Engineer: The target is a DUF6233 domain-containing protein from Streptomyces: MNDLPADLPRLHVIRTWLDLQLQTVDEAIRAAEQQAEEDAAAPGWWVQWRRRRIGRPRTGVLHRTGCWLPGTPDLTATELVAALAEHGDRIETCPVCQPDRPEA

The starting antibody Fv, with heavy (HC) and light (LC) chains each numbered sequentially, is: VH: QVQLVESGGGVVQPGRSLRLSCAASGFTYDNYTDHWVRQAPGKGLEWVALINRGGSEKYYADSVKGRFTISRDNSKNTVYLQVNTLRAEDTALYYCARLVSTTIGGRTILDMYWGQGTLVTVSS VL: QSVLTQPPSVSAAPGQMVTISCSGSSSKINPLGASWYQHLPGTAPKLLIYDNDERASGIPDRFSGSKSGTSVTLGITGLQTGDEADYYCGTVDSSTKEMVFGGGTKLTVL

The predicted pose of the binder on its target:
Amino acid sequence: MNDLPADLPRLHVIRTWLDLQLQTVDEAIRAAEQQAEEDAAAPGWWVQWRRRRIGRPRTGVLHRTGCWLPGTPDLTATELVAALAEHGDRIETCPVCQPDRPEA
Amino acid sequence: QVQLVESGGGVVQPGRSLRLSCAASGFTYDNYTDHWVRQAPGKGLEWVALINRGGSEKYYADSVKGRFTISRDNSKNTVYLQVNTLRAEDTALYYCARLVSTTIGGRTILDMYWGQGTLVTVSS
Amino acid sequence: QSVLTQPPSVSAAPGQMVTISCSGSSSKINPLGASWYQHLPGTAPKLLIYDNDERASGIPDRFSGSKSGTSVTLGITGLQTGDEADYYCGTVDSSTKEMVFGGGTKLTVL
């Protein structure tokens, strides 16, 4: 914040511009919050589970909705984070559909 | 009983077009992907194209890109392959196939169903 | 683009075992993994194995798959005359999203 004008007309113009910028940011925040709620409520991922081998932990492959492979999406973003925390590297990422992984 | 039936093959001259159809019936799966696979006389299998259930993902083999278009009409349970600018090397038996999955005992099982094929012959 | 190499033919007597190899340069195996298909004369192809070693529904356990390095293998034990067919390996190139088949292997049961 440098060199503000001293005269009232230019000060009002600057304030109006800042109000418009604030409104733009507020609208972007609302849109992002609405998208996050929609994503959290809708399943978008599924795991292709392999058969369990004796003496080995379960392994699988993570896919997204619309993958080359068919599957019923049954994981929300929140459930995916929990599954990745539980299974770690035993859930591989599909190299074809390359699903986004939530950050830990 | 699940069934896939291809149709629309025939004998055509080079540069002409055909529309192949694959009618699906008896499927109760919620998600599937549909494929076209062809076999030229005396040759092996060649994958041609894929479409997912919603139609949002379509993929093509390099040999047919720009000439072939896969589509679907879910109200008719039918997948199409528009084959344009046909060449002699497109002569083949064209199979439709459906890849499905089921979950049994916490394990994902994949299965693939095939039709009997429709013959396309490109001859001058 | 991946090139999948299979032997053009293999043969063995009924009751014996065969293996069919499939090798390629691709290190990225598709969501099916390496897959194996049986193509009996006069019929449509049939999926046997996906994801290297997972059997499709109804496939007897005398059909098995394995992976070693960049090579995958279909094993068939207790050969029957009805196993005489062409066998194809397949994979999906993860960069192009294209499925590729090997050239096929003709199994003769003598």

Analyst: All structures and shifts in binding here are predicted, not measured.

Engineer: The first step is HC D30L/N31R/L50F with LC E54W. What do the original residues touch?

Analyst: HC Asp30 grazes target Thr72, HC Asn31 hydrogen-bonds to target Gly71's backbone, and HC Leu50 lies against target Trp68. LC Glu54 contacts target Arg50 and salt-bridges Arg51. The set is computed to be unfavorable. No reliable pose emerges, so the cause is unclear.

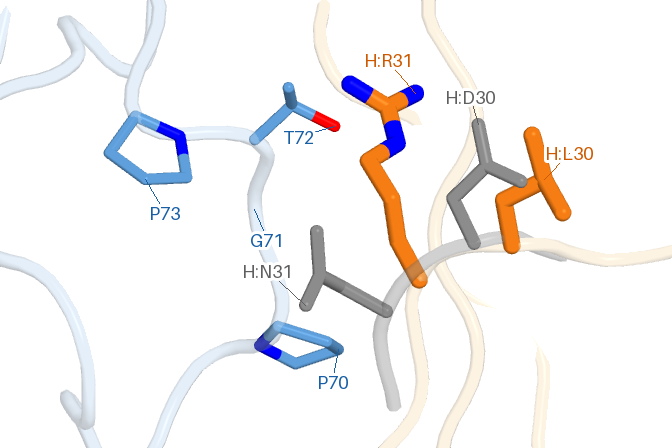
HC N31R/D30L near target Pro70 to Pro73, with old side chains gray, new ones orange and target residues blue. Throughout, dashed lines are the polar contacts of just the one model drawn; the text follows the consensus of the predictions, so the two can differ.

Engineer: What about HC L50I/L99F/S101T with LC S94A?

Analyst: HC Leu50 meets target Trp68, HC Leu99 and Ser101 meet target Pro70, and LC Ser94 meets target Pro95. The prediction is level. Each replacement keeps its contacts, and the starting design stays.

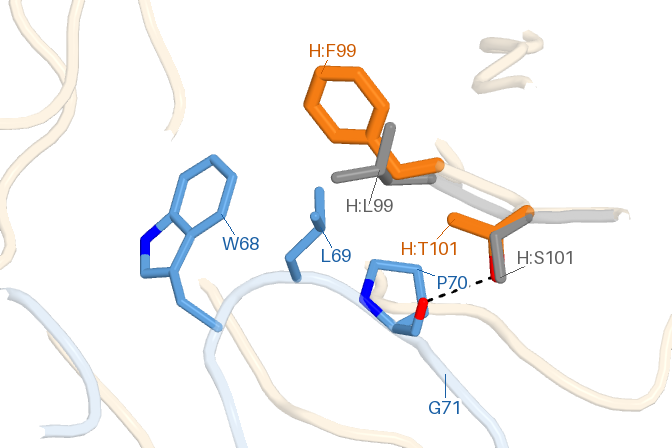
HC S101T/L99F beside target Trp68 to Gly71.

Engineer: And HC R107Y alone?

Analyst: HC Arg107 presses against target Arg51, positive against positive. The variant comes out ahead in the prediction and becomes the running best. Tyrosine spreads across target Trp49, Arg50 and Arg51, though LC Asp53 loses its bonds to Arg51. Relief of charge repulsion probably helps.

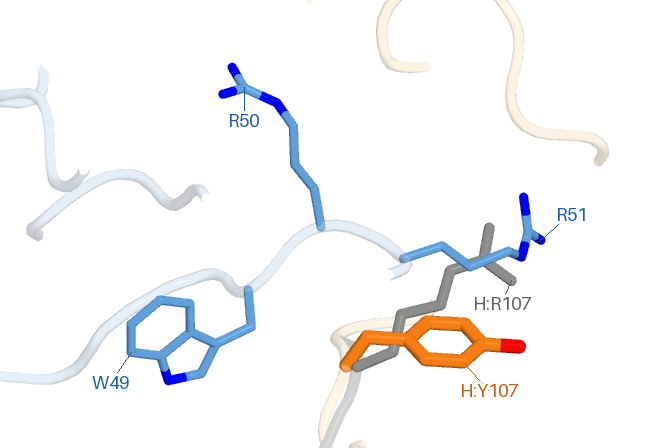
HC R107Y with target Trp49, Arg50 and Arg51.

Engineer: What does LC V92I do?

Analyst: LC Val92 rests on target Trp68. The change is computed to be neutral and is set aside. Isoleucine also reaches target Val96, but HC Leu110 slips off target Leu69, perhaps canceling the gain.

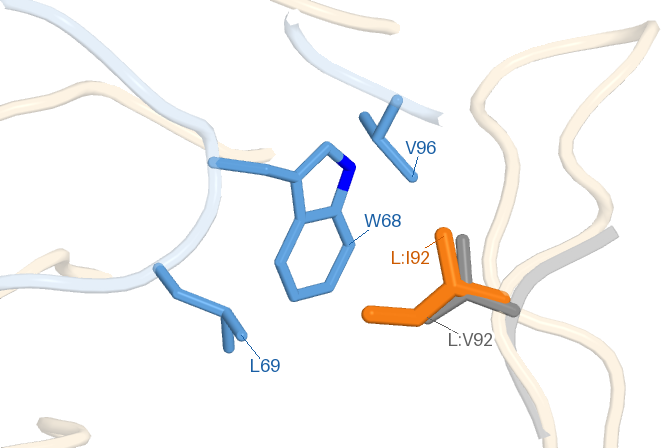
LC V92I with target Trp68, Leu69 and Val96.

Engineer: Suppose we take HC Y107D.

Analyst: HC Tyr107 covers target Trp49 to Arg51. Aspartate is about as likely to bind, by the model, so tyrosine stays. The acid touches target Arg51, hydrogen-bonds to Arg52's backbone and salt-bridges Arg58. Since such different residues tie, removing the binder's arginine probably matters more than adding a ring.

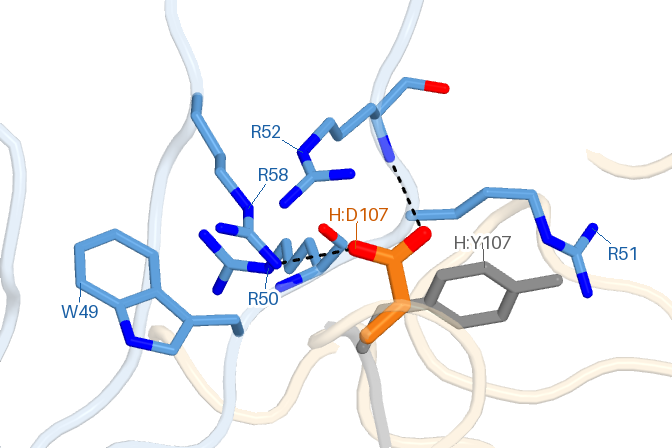
HC Y107D among target Trp49 to Arg52 and Arg58.

Engineer: Next comes HC Y29F/T102S with LC K28H/V92I.

Analyst: Only LC Val92 has a steady target contact, with Trp68. Together they are computed to be favorable, and all four enter the running best. LC Ile92 adds target Val96, while LC Pro31 and Leu32 pick up target Glu92 and Pro95. HC Leu110 again loses target Leu69. The other three replacements make no steady contact and V92I alone was neutral, so the benefit may be indirect.

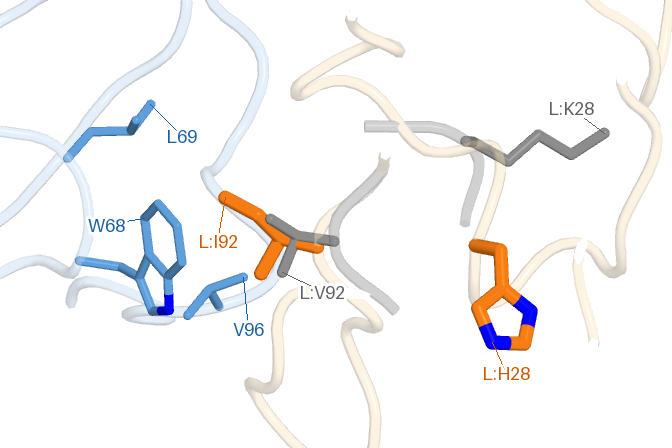
LC V92I/K28H, with target Trp68, Leu69 and Val96.

Engineer: How about HC G106N with LC N30A/D51N/S94K?

Analyst: HC Gly106's backbone bonds to target Arg58, LC Asn30 and Ser94 touch target Pro95, and LC Asp51 salt-bridges target Arg50. This step falls far behind in the prediction. The Arg58 bond survives, but LC Asn51 offers Arg50 only a backbone bond, LC Ala30 hardly reaches Pro95, and HC Tyr107 leaves Arg50. Dropping an acid and adding a lysine may suit this arginine-rich target poorly.

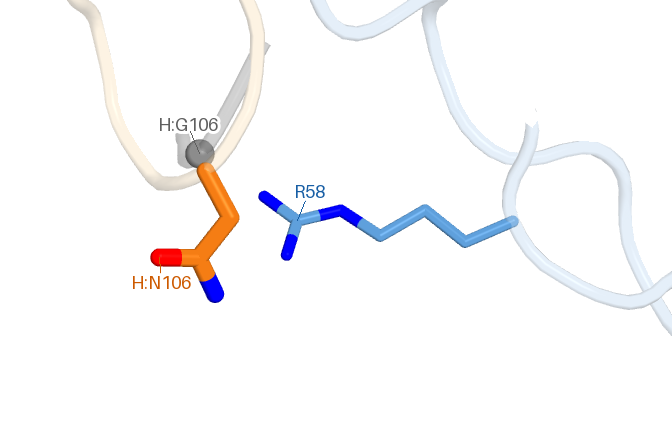
HC G106N beside target Arg58.

Engineer: And LC D53Q?

Analyst: LC Asp53 salt-bridges target Arg53. The prediction hardly moves, and aspartate stays. Glutamine only brushes that arginine, so this bridge seems dispensable.

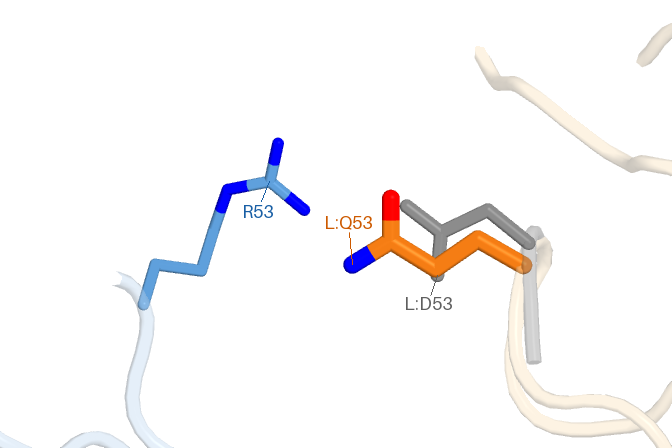
LC D53Q beside target Arg53.

Engineer: What happens with HC E57W/S101R and LC L32F/D51G?

Analyst: HC Glu57 touches target Gly66, and HC Ser101 bonds to target Pro70's backbone. LC Leu32 nestles among target Leu69 and Cys94 to Val96, while LC Asp51 pairs with target Arg50. The variant is far less likely to bind, by the model. HC Trp57 and Arg101 touch more of the target and LC Phe32 keeps its partners, but the Pro70 bond and Arg50 bridge vanish. Again, a more positive binder may be the trouble.

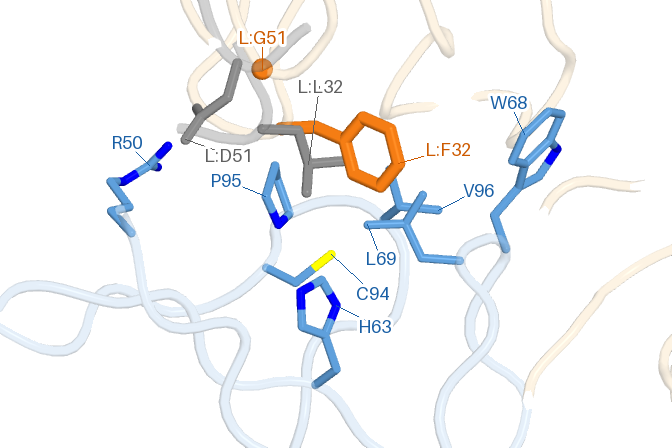
LC L32F/D51G with target Arg50, His63, Trp68, Leu69 and Cys94 to Val96.

Engineer: Now consider HC T33D/E57Q/T108R with LC S94Q.

Analyst: HC Thr33, HC Glu57 and LC Ser94 touch target Pro70, Gly66 and Pro95 respectively. HC Thr108 lies against target Gln48 and hydrogen-bonds to Trp49's backbone through both backbone and side chain. The set is computed to be strongly unfavorable, with no dependable pose. Arginine may not fit the threonine's place, but no change is isolated.

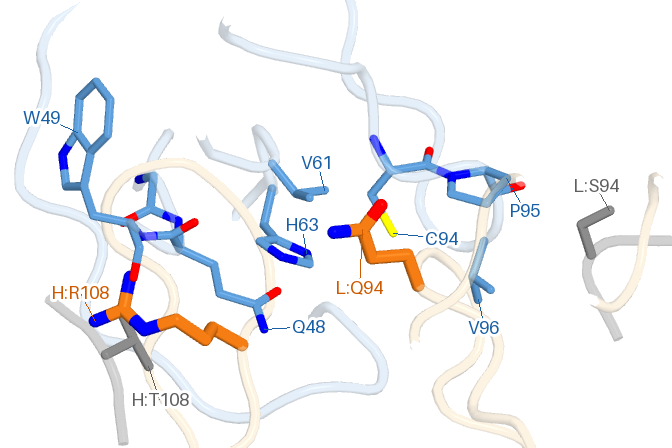
HC T108R and LC S94Q, overlaid on the earlier pose, near target Val47 to Trp49 and Cys94 to Val96.

Engineer: What of HC L50P/G106T with LC L32A/E54G?

Analyst: HC Leu50 touches target Trp68, and HC Gly106 bonds to target Arg58. LC Leu32 sits between target Leu69 and Cys94 to Val96, and LC Glu54 salt-bridges target Arg51. This comes out behind in the prediction. Both HC contacts persist, but LC Ala32 retains only Pro95 and LC Gly54 loses the bridge. Either loss could contribute.

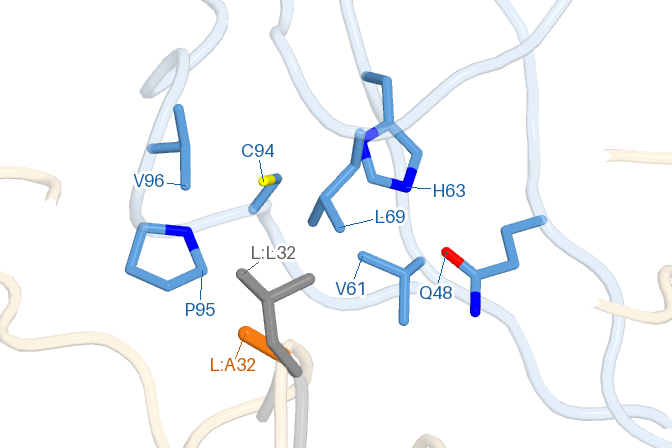
LC L32A amid target Leu69 and Cys94 to Val96.

Engineer: And HC L110F?

Analyst: HC Leu110 just skims target Gln48 and Leu69. With phenylalanine the design is more likely to bind, by the model, and becomes the running best. The ring packs against both residues and target Pro70, probably filling space leucine left open.

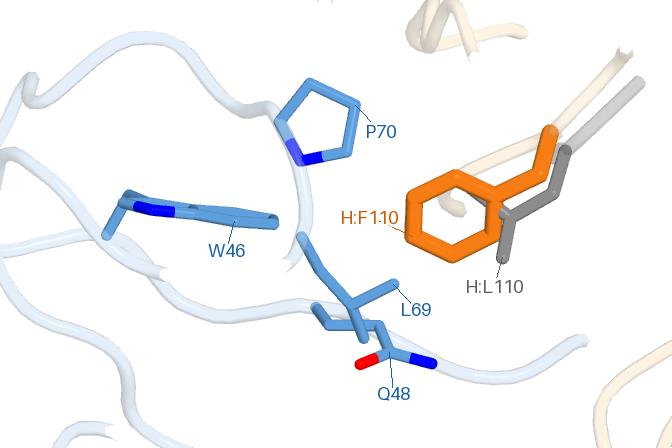
HC L110F with target Trp46, Gln48, Leu69 and Pro70.

Engineer: What if LC I92V restores the valine?

Analyst: LC Ile92 now touches target Trp68, Leu69 and Val96. The two tie in the prediction, and isoleucine stays. Valine loses only Leu69, so the extra carbon seems to matter little.

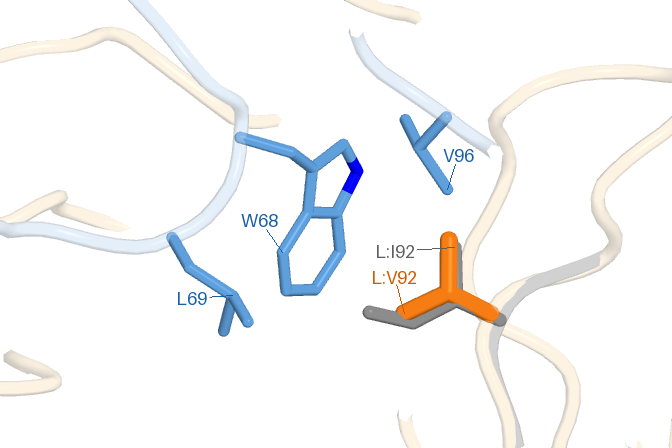
LC I92V with target Trp68, Leu69 and Val96.

Engineer: How does LC P31S fare?

Analyst: LC Pro31 touches target Glu92, and its backbone bonds to target Arg50. The change is computed to be neutral and is not kept. Serine loses Glu92 but preserves the backbone bond, which needs no particular side chain.

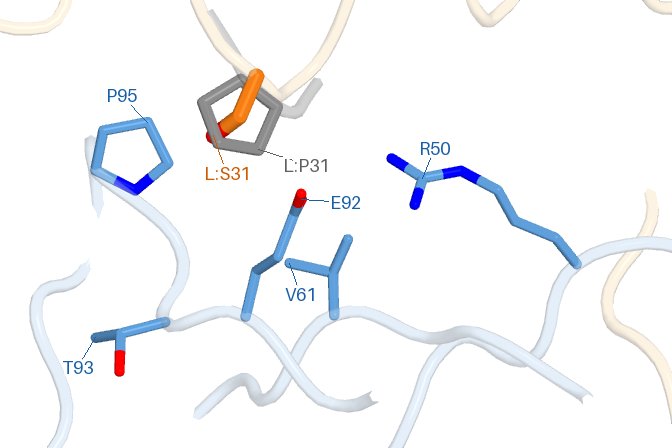
LC P31S near target Arg50, Val61, Glu92, Thr93 and Pro95.

Engineer: And HC L50G?

Analyst: HC Leu50 leans on target Trp68. Glycine comes out even in the prediction, so leucine remains. The contact disappears, but other residues around Trp68 may suffice.

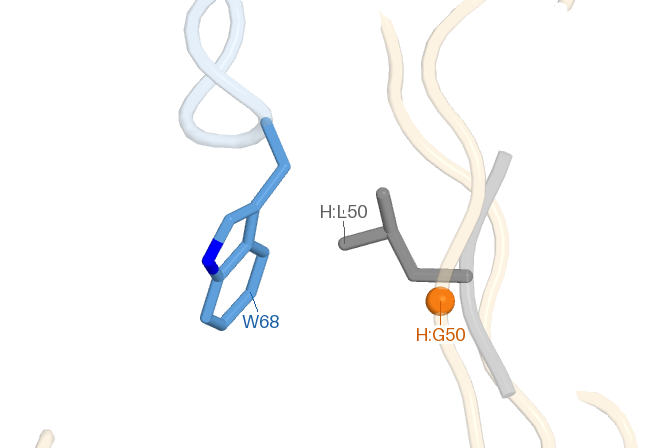
HC L50G beside target Trp68.

Engineer: What about LC D51E?

Analyst: LC Asp51 salt-bridges target Arg50. Predicted binding is essentially unchanged, and aspartate stays. Glutamate trades the bridge for a hydrogen bond to target Gln48, so the charge may count more than that exact pairing.

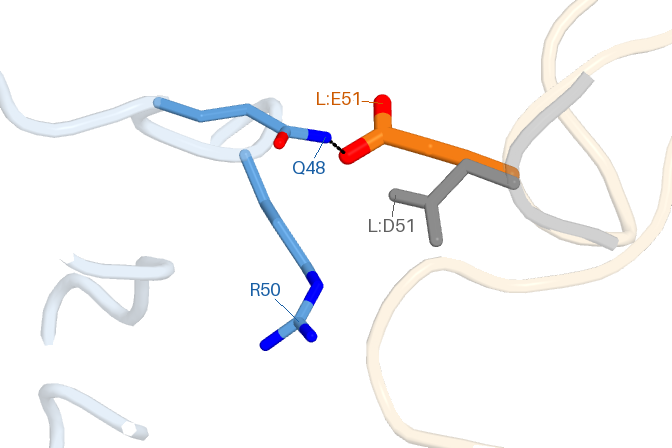
LC D51E with target Gln48 and Arg50.

Engineer: Which design is best overall?

Analyst: The one carrying HC Y29F/T102S/R107Y/L110F and LC K28H/V92I. It comes out far ahead of the start in the prediction, with a moderately confident interface: VH: QVQLVESGGGVVQPGRSLRLSCAASGFTFDNYTDHWVRQAPGKGLEWVALINRGGSEKYYADSVKGRFTISRDNSKNTVYLQVNTLRAEDTALYYCARLVSSTIGGYTIFDMYWGQGTLVTVSS VL: QSVLTQPPSVSAAPGQMVTISCSGSSSHINPLGASWYQHLPGTAPKLLIYDNDERASGIPDRFSGSKSGTSVTLGITGLQTGDEADYYCGTIDSSTKEMVFGGGTKLTVL

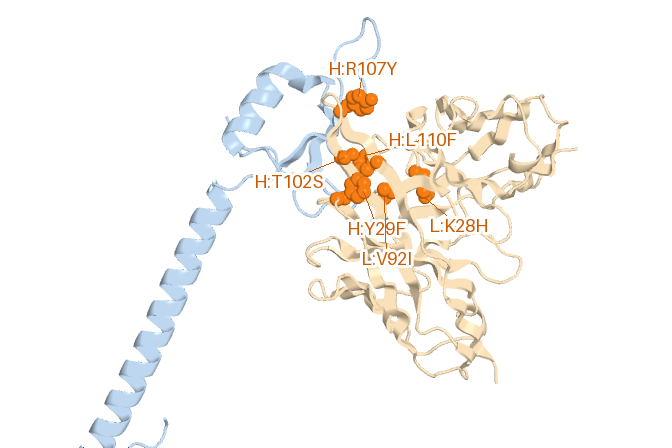
The final complex, target pale blue and binder pale orange, with changed side chains as orange spheres.

Engineer: So what does this target want?

Analyst: The predictions favor hydrophobic cover for target Trp68, Leu69, Pro70 and Cys94 to Val96: an aromatic ring at HC 110, leucine at LC 32, and valine or isoleucine at LC 92. Near the target's arginines, they favor tyrosine or aspartate over arginine at HC 107.

The best design also keeps HC Ser101 and Thr108 bonded to the target backbone, and acids at LC 51 and 54, though losing any of these is only seen within combined changes. HC 50, LC 31 and LC 53 tolerate the single changes tried. The predictions argue against adding positive charge or stripping the packing around LC Leu32.